User: The target is a DUF5678 domain-containing protein from a Candidatus Bathyarchaeota archaeon.

Target sequence: MQSEYLAMFDDHEQNWAWFKKNYQQLLKKFNREYVAIYQRKVVDHDKDLSHLAKRVRANYPSNRVLVEYVTSEKIVLVL

Starting antibody Fv, numbered sequentially along each chain: VH: EVKLVESGGGLVQPGGSLKLSCATSGFSFSFTVLYWVRQNSEKRLEWVAFIEVLWGFTFYADIVKGRFTISRDNAKNTLYLQMSRLKSEDTAMYYCTRLVRVFNPDSPAHNALEDWGQGTLVTVSA VL: DIQMTQTTSSLSASLGDRVTISCRASQDFKNRVNWYQQKPDGTVKLLIFYASSLQSGVPSRFSGSGSGTDYSLTISNLEQEDIATYFCQQYVRGIVTFGGGTKLEIL

Co-folded model of the target and the binder:
């Protein structure tokens, strides 16, 4: 249990760093959607979080998947 | 406006049980990370437990592991802490807090406990 | 083991003063250090994140600095509302660790 949680947090940090680095490109493709990121790659996306989460649980180890919401609103507010 | 309101604190005897609640509003409850953090009489703050709500993964500080259970009800936007086998050292103000990932394209990304409730007091004494 | 040390437990100053509160981490957390204000009524508020970034809505008289294991919170032009206890805090893989706090009193 404890080592599984450490691996989950390490994967989360790597996926988050990738998301941040690629944020502008993700905005162009997935504005106003949730993206599922596995091993530093977008593997699924949806406007509906529940539908996305269901597919992620079915196809990936969810403790290794980062889900984030992509929105242009923060980009607009950063003038 | 983000709002976190704790309740359920009180006086209990050693060995007793108590369930805390944290009613939330103003953010996506199903897409968040929530903590219980406590402050003892010496004013020291320490984390107790947290839950990543989307996947339901729960984590506990060693000192409470096996005695406390963090849980939630997504329909009510409410976080819980079930406390059992309470000891005098569990006496503290219990805060519900929300971990927020701060992201701005022009500044560092970071995790912080941005939103805090007012706390609910738990006193464990004979 | 992770520790955050605030060696000054309380500190007195006058209105208009500049004060500096110190925090030492047991190891280099690469600026993953936050600062919090706890008012006497128990209300807790984030002031500074990532060592030096100012939280939205926090007055610019608050600033953070430091790197490696040594971090500081500076309050310039001290005001009555700044009576509070100040905590540093680190975050690593879900684990949060707080310093012991520094209580600020205004003479």
């Amino acid at each position: 249990m404890q080592s599984e949680y450490l691996a989950m947090f390490d994967d989360h940090e790597q996926n988050w760093a990738w998301f941040k680095k690629n944020y502008q490109q993700l905005l162009k493709k997935f504005n106003r959607e949730y993206v599922a990121i596995y091993q530093r790659k977008v593997v699924d996306h949806d406007k509906d979080l529940s539908h996305l989460a269901k597919r992620v649980r079915a196809n990936y180890p969810s403790n290794r998947v980062l889900v984030e919401y992509v929105t242009s609103e923060k980009i607009v507010l950063v003038l | 406006e983000v709002k976190l309101v704790e309740s359920g604190g009180g006086l209990v005897q050693p060995g007793g049980s108590l369930k805390l609640s944290c009613a939330t509003s103003g953010f996506s409850f199903s897409f968040t990370v929530l903590y219980w953090v406590r402050q003892n009489s010496e004013k020291r703050l320490e984390w107790v437990a947290f839950i990543e709500v989307l996947w339901g993964f729960t984590f506990y500080a060693d000192i409470v592991k096996g005695r406390f259970t963090i849980s939630r009800d997504n329909a009510k936007n409410t976080l819980y802490l079930q406390m059992s086998r309470l000891k005098s050292e569990d006496t503290a103000m219990y805060y519900c807090t929300r971990l927020v990932r701060v992201f701005n394209p022009d500044s560092p990304a970071h995790n912080a406990l941005e939103d805090w409730g007012q706390g609910t007091l738990v006193t464990v004494s004979a | 083991d992770i520790q955050m040390t605030q060696t000054t437990s309380s500190l007195s100053a006058s209105l208009g003063d500049r004060v500096t509160i110190s925090c030492r981490a047991s190891q280099d957390f690469k600026n993953r250090v936050n600062w919090y204000q706890q008012k006497p009524d128990g209300t807790v508020k984030l002031l500074i994140f990532y060592a030096s970034s100012l939280q939205s809505g926090v007055p610019s008289r608050f600033s953070g600095s430091g790197s490696g294991t040594d971090y500081s919170l500076t309050i310039s032009n001290l005001e009555q509302e700044d009576i509070a206890t100040y905590f540093c805090q680190q975050y690593v893989r879900g684990i949060v660790t707080f310093g012991g706090g520094t209580k600020l009193e205004i003479l």

Reply: Every structure and effect on binding here is computed by a prediction model, not measured.

User: What does heavy V33F do?

Reply: Computed binding goes up. In CDR-H1, V33 has no lasting target contact, whereas phenylalanine reaches target F9, and this aromatic pairing plausibly helps. The pose also shifts: heavy F29 meets target L49, and heavy F31 leaves target Y34, V67 and E68. This mutant becomes the working design.

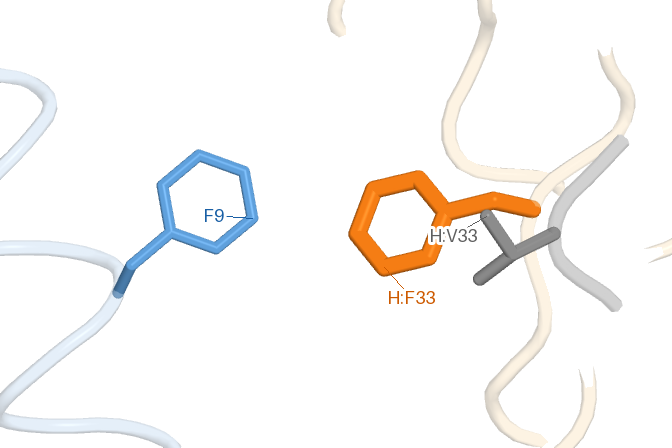
Heavy V33F beside target F9, with the old side chain gray, the new one orange and the target blue. The close-ups each come from a single predicted structure, whose polar contacts are dashed; the text counts only contacts that most of the models share.

User: And heavy F57D with R101F?

Reply: That mutant is far inferior by the score. In CDR-H2, position 57 trades packing against target N63 for a hydrogen bond. In CDR-H3, position 101 gives up a salt bridge to target E13 and contact with W16, lying against F9, H12 and E13 instead. The pose moves, and heavy A109 loses target W16 too. Either substitution could be responsible.

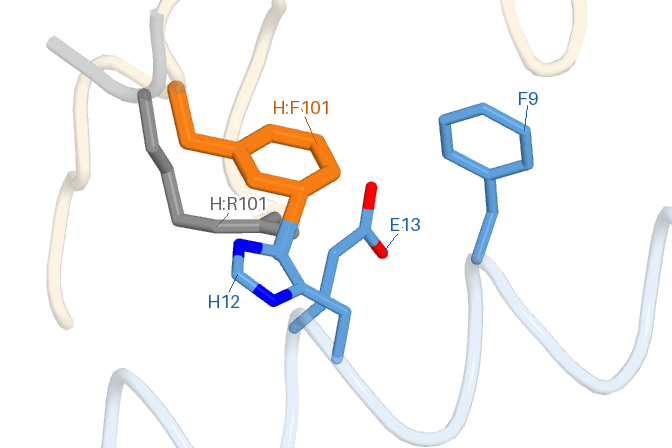
Heavy R101F with target F9, H12 and E13, the old binder overlaid on the new pose.

User: What about heavy F57E with P108E?

Reply: The pair is predicted to be damaging. Heavy E57 only grazes target M8 and N63, where the ring rests against N63, while position 108 makes no stable contact either way. Replacing a hydrophobic ring with an acid is the likelier cause.

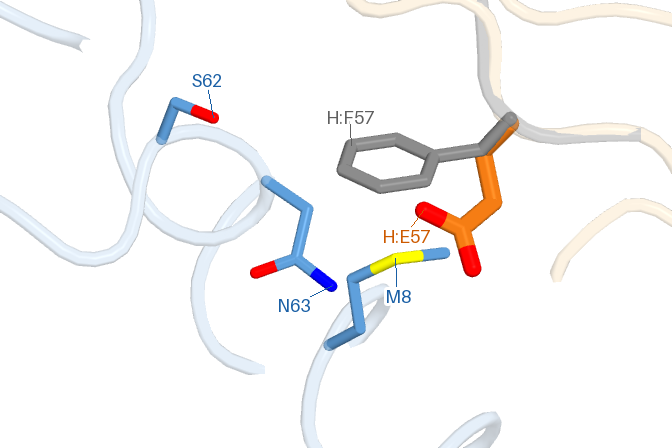
Heavy F57E with target M8, S62 and N63.

User: How does heavy N111R fare?

Reply: Computed binding is about unchanged, so it is not kept. The asparagine brushes target E13, while arginine forms a salt bridge with it. The cost of taking both charges out of water may cancel the gain.

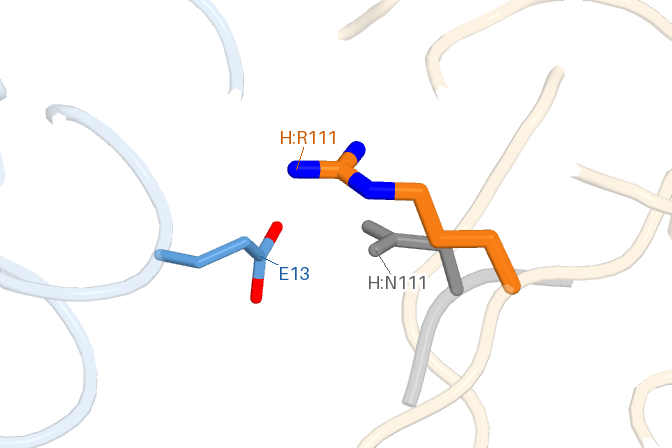
Heavy N111R with target E13.

User: And heavy A109V?

Reply: Computed binding goes down. Alanine sits against target W16, but valine only skims W16 and K20. The branched side chain seems to fit less well in the loop as it stands.

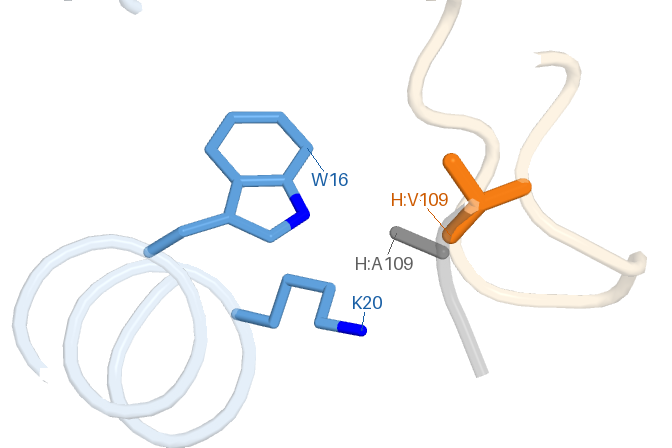
Heavy A109V with target W16 and K20.

User: What happens with heavy L54Y and F59L?

Reply: They are predicted to be severely damaging. In the working design, heavy L54 lies against target L49 and V67, and heavy F59 covers target Y5, M8 and F9. The mutant has no reliable pose, so crowding one hydrophobic patch and underfilling the other is only a guess.

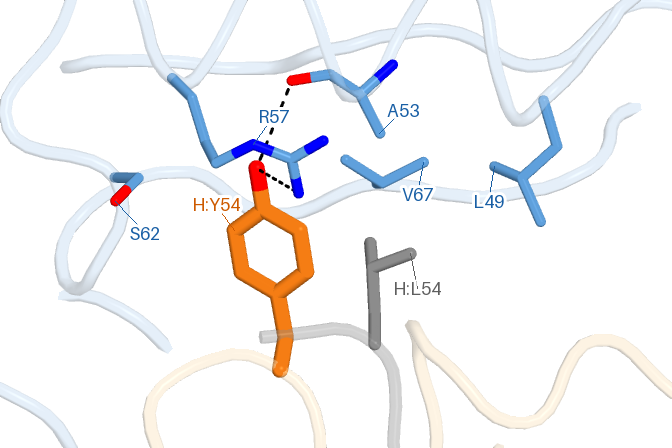
Heavy L54Y with target L49, A53, R57, S62 and V67.

User: Heavy S28F with W55Y?

Reply: Computed binding drops sharply. Heavy W55 nestles among target A53, V56, R57 and S62 and hydrogen bonds to the backbone of S62 and V65. Tyrosine keeps only the packing against R57 and S62. Position 28 has no steady contact in either form, so losing tryptophan's broad ring and NH donor probably explains the fall.

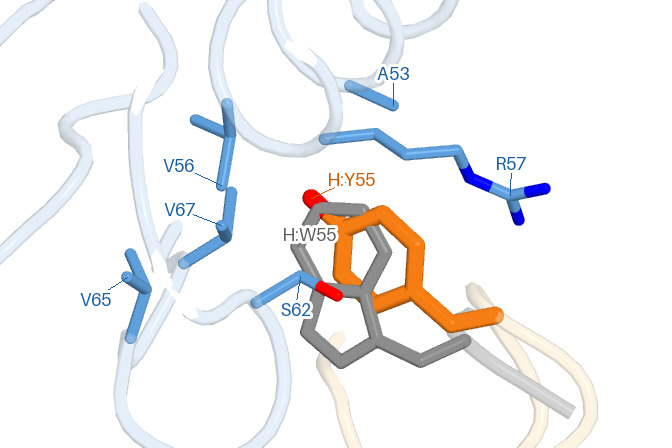
Heavy W55Y with target A53, V56, R57, S62, V65 and V67.

User: What of heavy F31W, F50Y and F57L together?

Reply: By the score, this mutant is far inferior. Position 31 moves from target H12 and L66 to Y34, L49, E68 and Y69, while positions 50 and 57 keep target F9 and N63, respectively. In the shifted pose, heavy F33 loses target F9, and heavy F29 and L54 lose target L49. The bulky tryptophan may displace its neighbours, though its effect is not isolated.

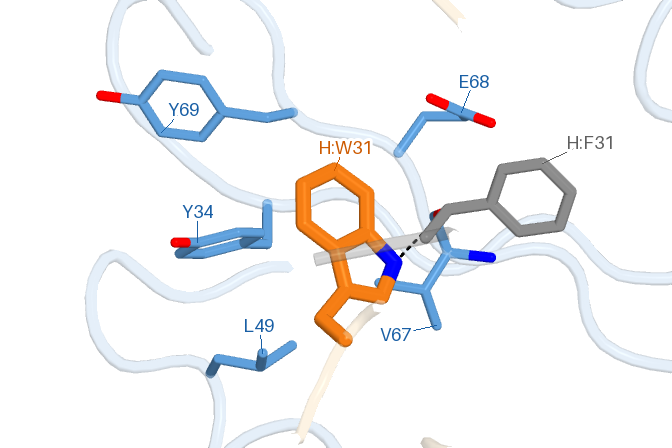
Heavy F31W with target Y34, L49, V67, E68 and Y69, the old binder overlaid on the new pose.

User: And heavy S28W with light R93V and I95M?

Reply: Computed binding falls steeply. In CDR-L3, R93 contacts target L6 and F9 and forms a salt bridge with D10; valine touches F9 and H12 but cannot pair with the acid. Light 95 moves from target M1 to Y5, and heavy W28 hardly reaches target Y34. The pose shifts, parting heavy F33 from target F9 and heavy A109 from target W16. These losses and the missing salt bridge may all contribute.

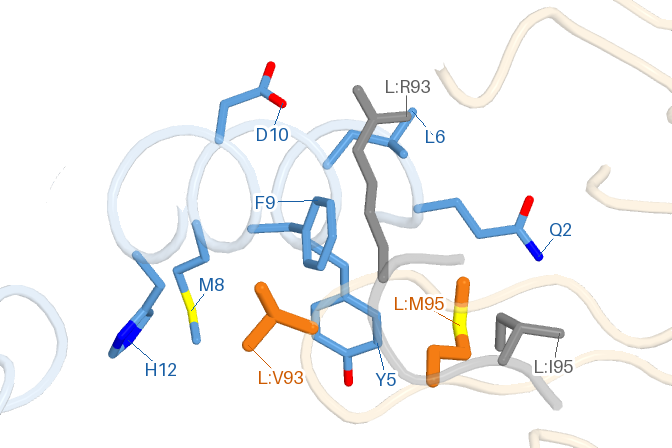
Light R93V and I95M with target Q2, Y5, L6, M8, F9, D10 and H12.

User: How about heavy S28G, F57V and S107K?

Reply: They are predicted to be tolerated, with no clear gain, and are not carried forward. Position 57 exchanges target N63 for Y5, suggesting that a smaller hydrophobic residue can serve. Position 28 still lacks a partner, and 107 keeps its hydrogen bond to target K20, which uses the loop's backbone.

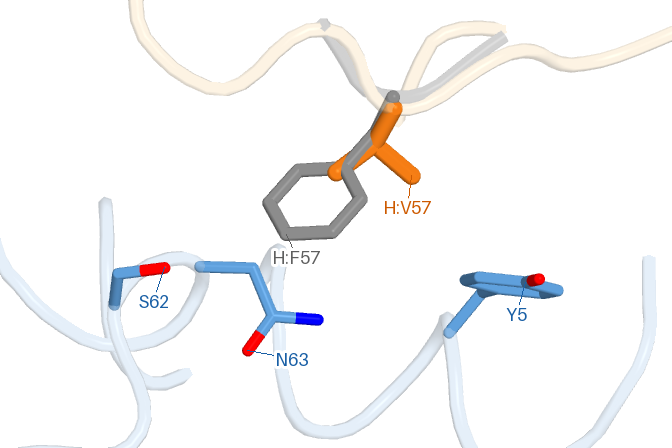
Heavy F57V with target Y5, S62 and N63.

User: Heavy F31R and F50Y with light I95V?

Reply: This combination is far inferior by the score. The original residues touch target H12 and L66, F9, and M1, respectively, but the mutant cannot be placed with confidence. A charge at 31 or a hydroxyl at 50 might disturb hydrophobic packing; no new contacts are available to settle it.

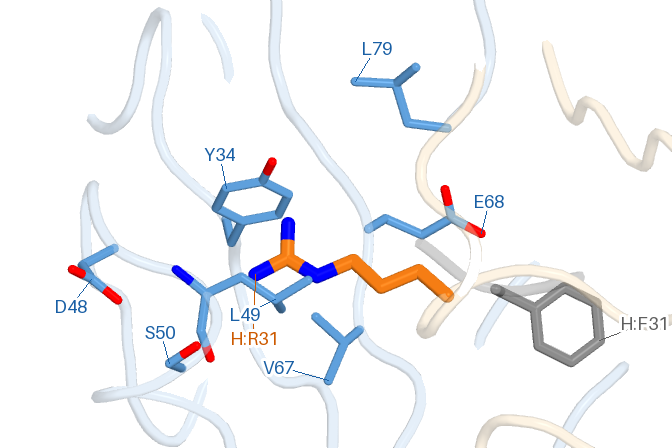
Heavy F31R overlaid on the earlier pose, with target Y34, D48, L49, S50, V67, E68 and L79.

User: What do heavy S30A and F31L do?

Reply: They are predicted to be advantageous, and both join the working design. Position 31 leaves target H12 and L66 for Y34, L49 and V67, while heavy F29 loses L49. Position 30 stays marginal, brushing target L49 instead of E68. Leucine's fit to this hydrophobic patch is the likely reason, though alanine may contribute.

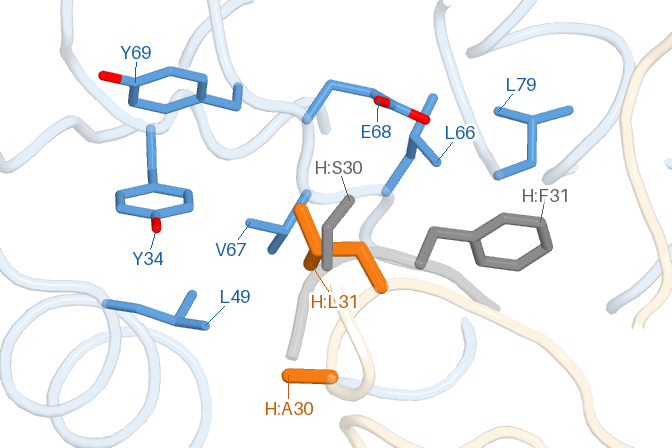
Heavy F31L and S30A with target Y34, L49, L66, V67, E68, Y69 and L79.

User: And heavy S107D?

Reply: Computed binding stays about level, and serine is retained. Neither residue holds a steady target contact here, which fits the lack of effect.

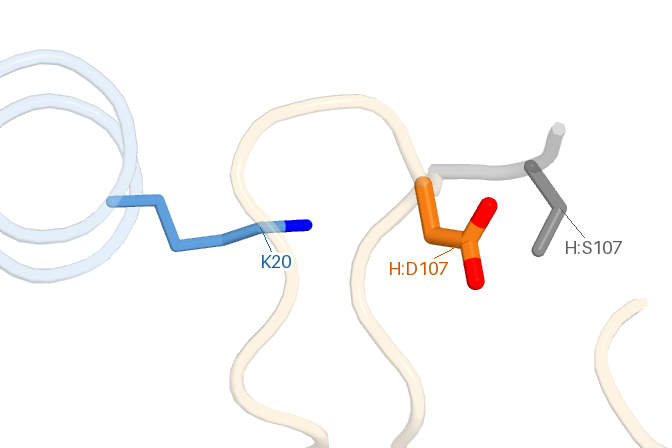
Heavy S107D with target K20, the old binder overlaid on the new pose.

User: What about heavy R101F, A109V and N111R together?

Reply: The mutant is superior by the score and becomes the working design. Position 101 loses its salt bridge to target E13 but packs against H12, E13 and W16. Position 109 extends from target W16 to A17 and K20 as well. Position 111 trades a hydrogen bond to target E13 for a glancing touch on H12.

On the earlier working design, A109V alone lowers computed binding, N111R alone is neutral, and R101F with F57D lowers it greatly. The three may therefore reshape CDR-H3 jointly, or benefit from the altered CDR-H1. None earns the credit alone.

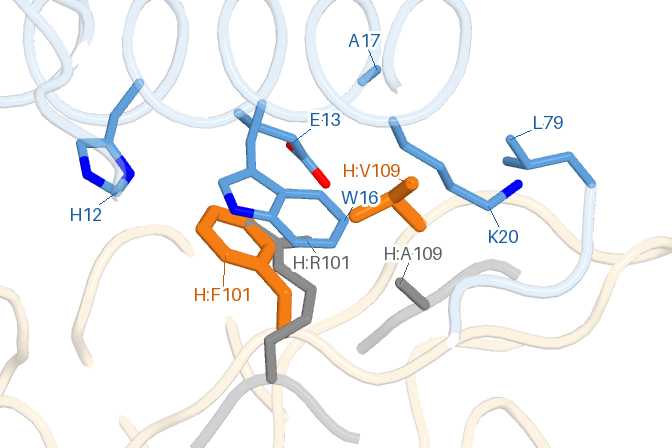
Heavy R101F and A109V with target H12, E13, W16, A17, K20 and L79.

User: How does light R93Y fare?

Reply: Computed binding goes down. Tyrosine keeps target L6 and F9 and touches D10, but the salt bridge is gone. Light R32 also loses its bridge to target E13, although heavy R111 gains one. As the mutant containing R93V also suggests, packing seems unable to replace the positive charge.

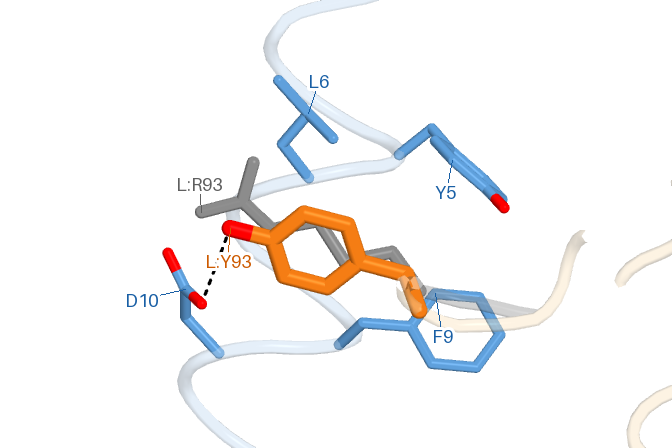
Light R93Y with target Y5, L6, F9 and D10.

User: What does heavy S107D do in the current working design?

Reply: It is again predicted to be tolerated, and is not adopted. Neither side chain engages the target. Nearby, heavy F103 loses target W16 and K20, and contact with target E13 passes from heavy F101 to V109, with little net effect.

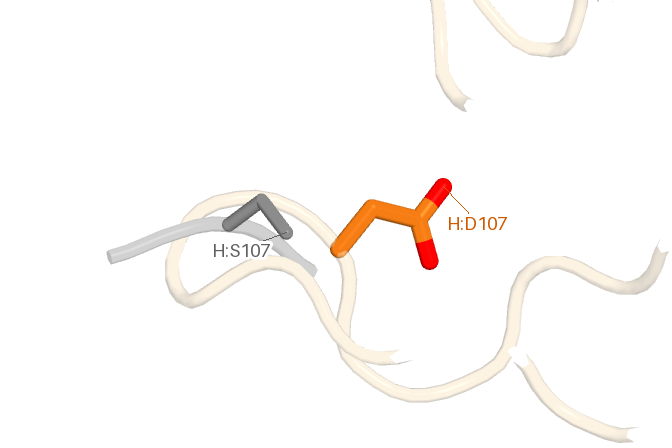
Heavy S107D, the old binder overlaid on the new pose, with no target residue near enough to draw.

User: And heavy F101L, F103L and V109L?

Reply: That mutant is inferior by the score. Position 101 keeps target W16 but loses H12 and E13, 103 keeps K20 but loses W16, and 109 keeps W16 and A17 but loses K20. All remain hydrophobic, so shape probably matters along this helix.

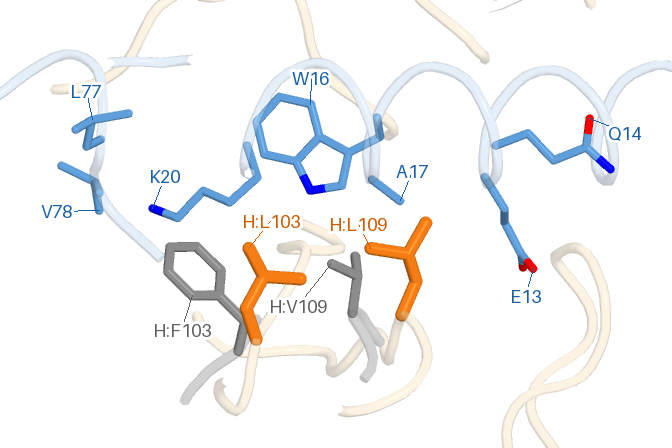
Heavy V109L and F103L with target E13, Q14, W16, A17, K20, L77 and V78.

User: Which design is best overall?

Reply: The one carrying heavy S30A, F31L, V33F, R101F, A109V and N111R. It is far superior to the start by the score, and its interface is confidently predicted.

Its sequence: VH: EVKLVESGGGLVQPGGSLKLSCATSGFSFALTFLYWVRQNSEKRLEWVAFIEVLWGFTFYADIVKGRFTISRDNAKNTLYLQMSRLKSEDTAMYYCTRLVFVFNPDSPVHRALEDWGQGTLVTVSA VL: DIQMTQTTSSLSASLGDRVTISCRASQDFKNRVNWYQQKPDGTVKLLIFYASSLQSGVPSRFSGSGSGTDYSLTISNLEQEDIATYFCQQYVRGIVTFGGGTKLEIL

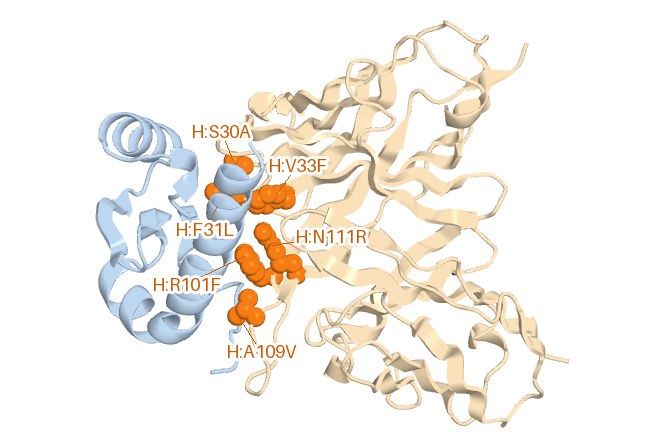
The whole final complex, target pale blue and binder pale orange, with side chains that differ from the start as orange spheres.

User: What does this target want from a binder?

Reply: The predictions favor well-fitted hydrophobic side chains on two surfaces. Along the target's first helix, aromatic heavy F33, F50 and F59 surround target F9, while heavy F101, F103 and V109 cover target W16, with F101 and V109 favored as a set with heavy R111. On the other surface, heavy L31 and L54 share target L49 and V67, and heavy W55 adds broad packing and hydrogen bonds to the target backbone. Positive light R93 and R32 pair with target D10 and E13.

The predictions argue against removing the charge at light 93. Judging from combined substitutions, they also disfavor shrinking heavy W55, acids at heavy 57, tryptophan or arginine at heavy 31, tyrosine at heavy 50, heavy L54Y with F59L, and leucines throughout the CDR-H3 contacts. Heavy 28 and 107 show no predicted gain from the side chains tried.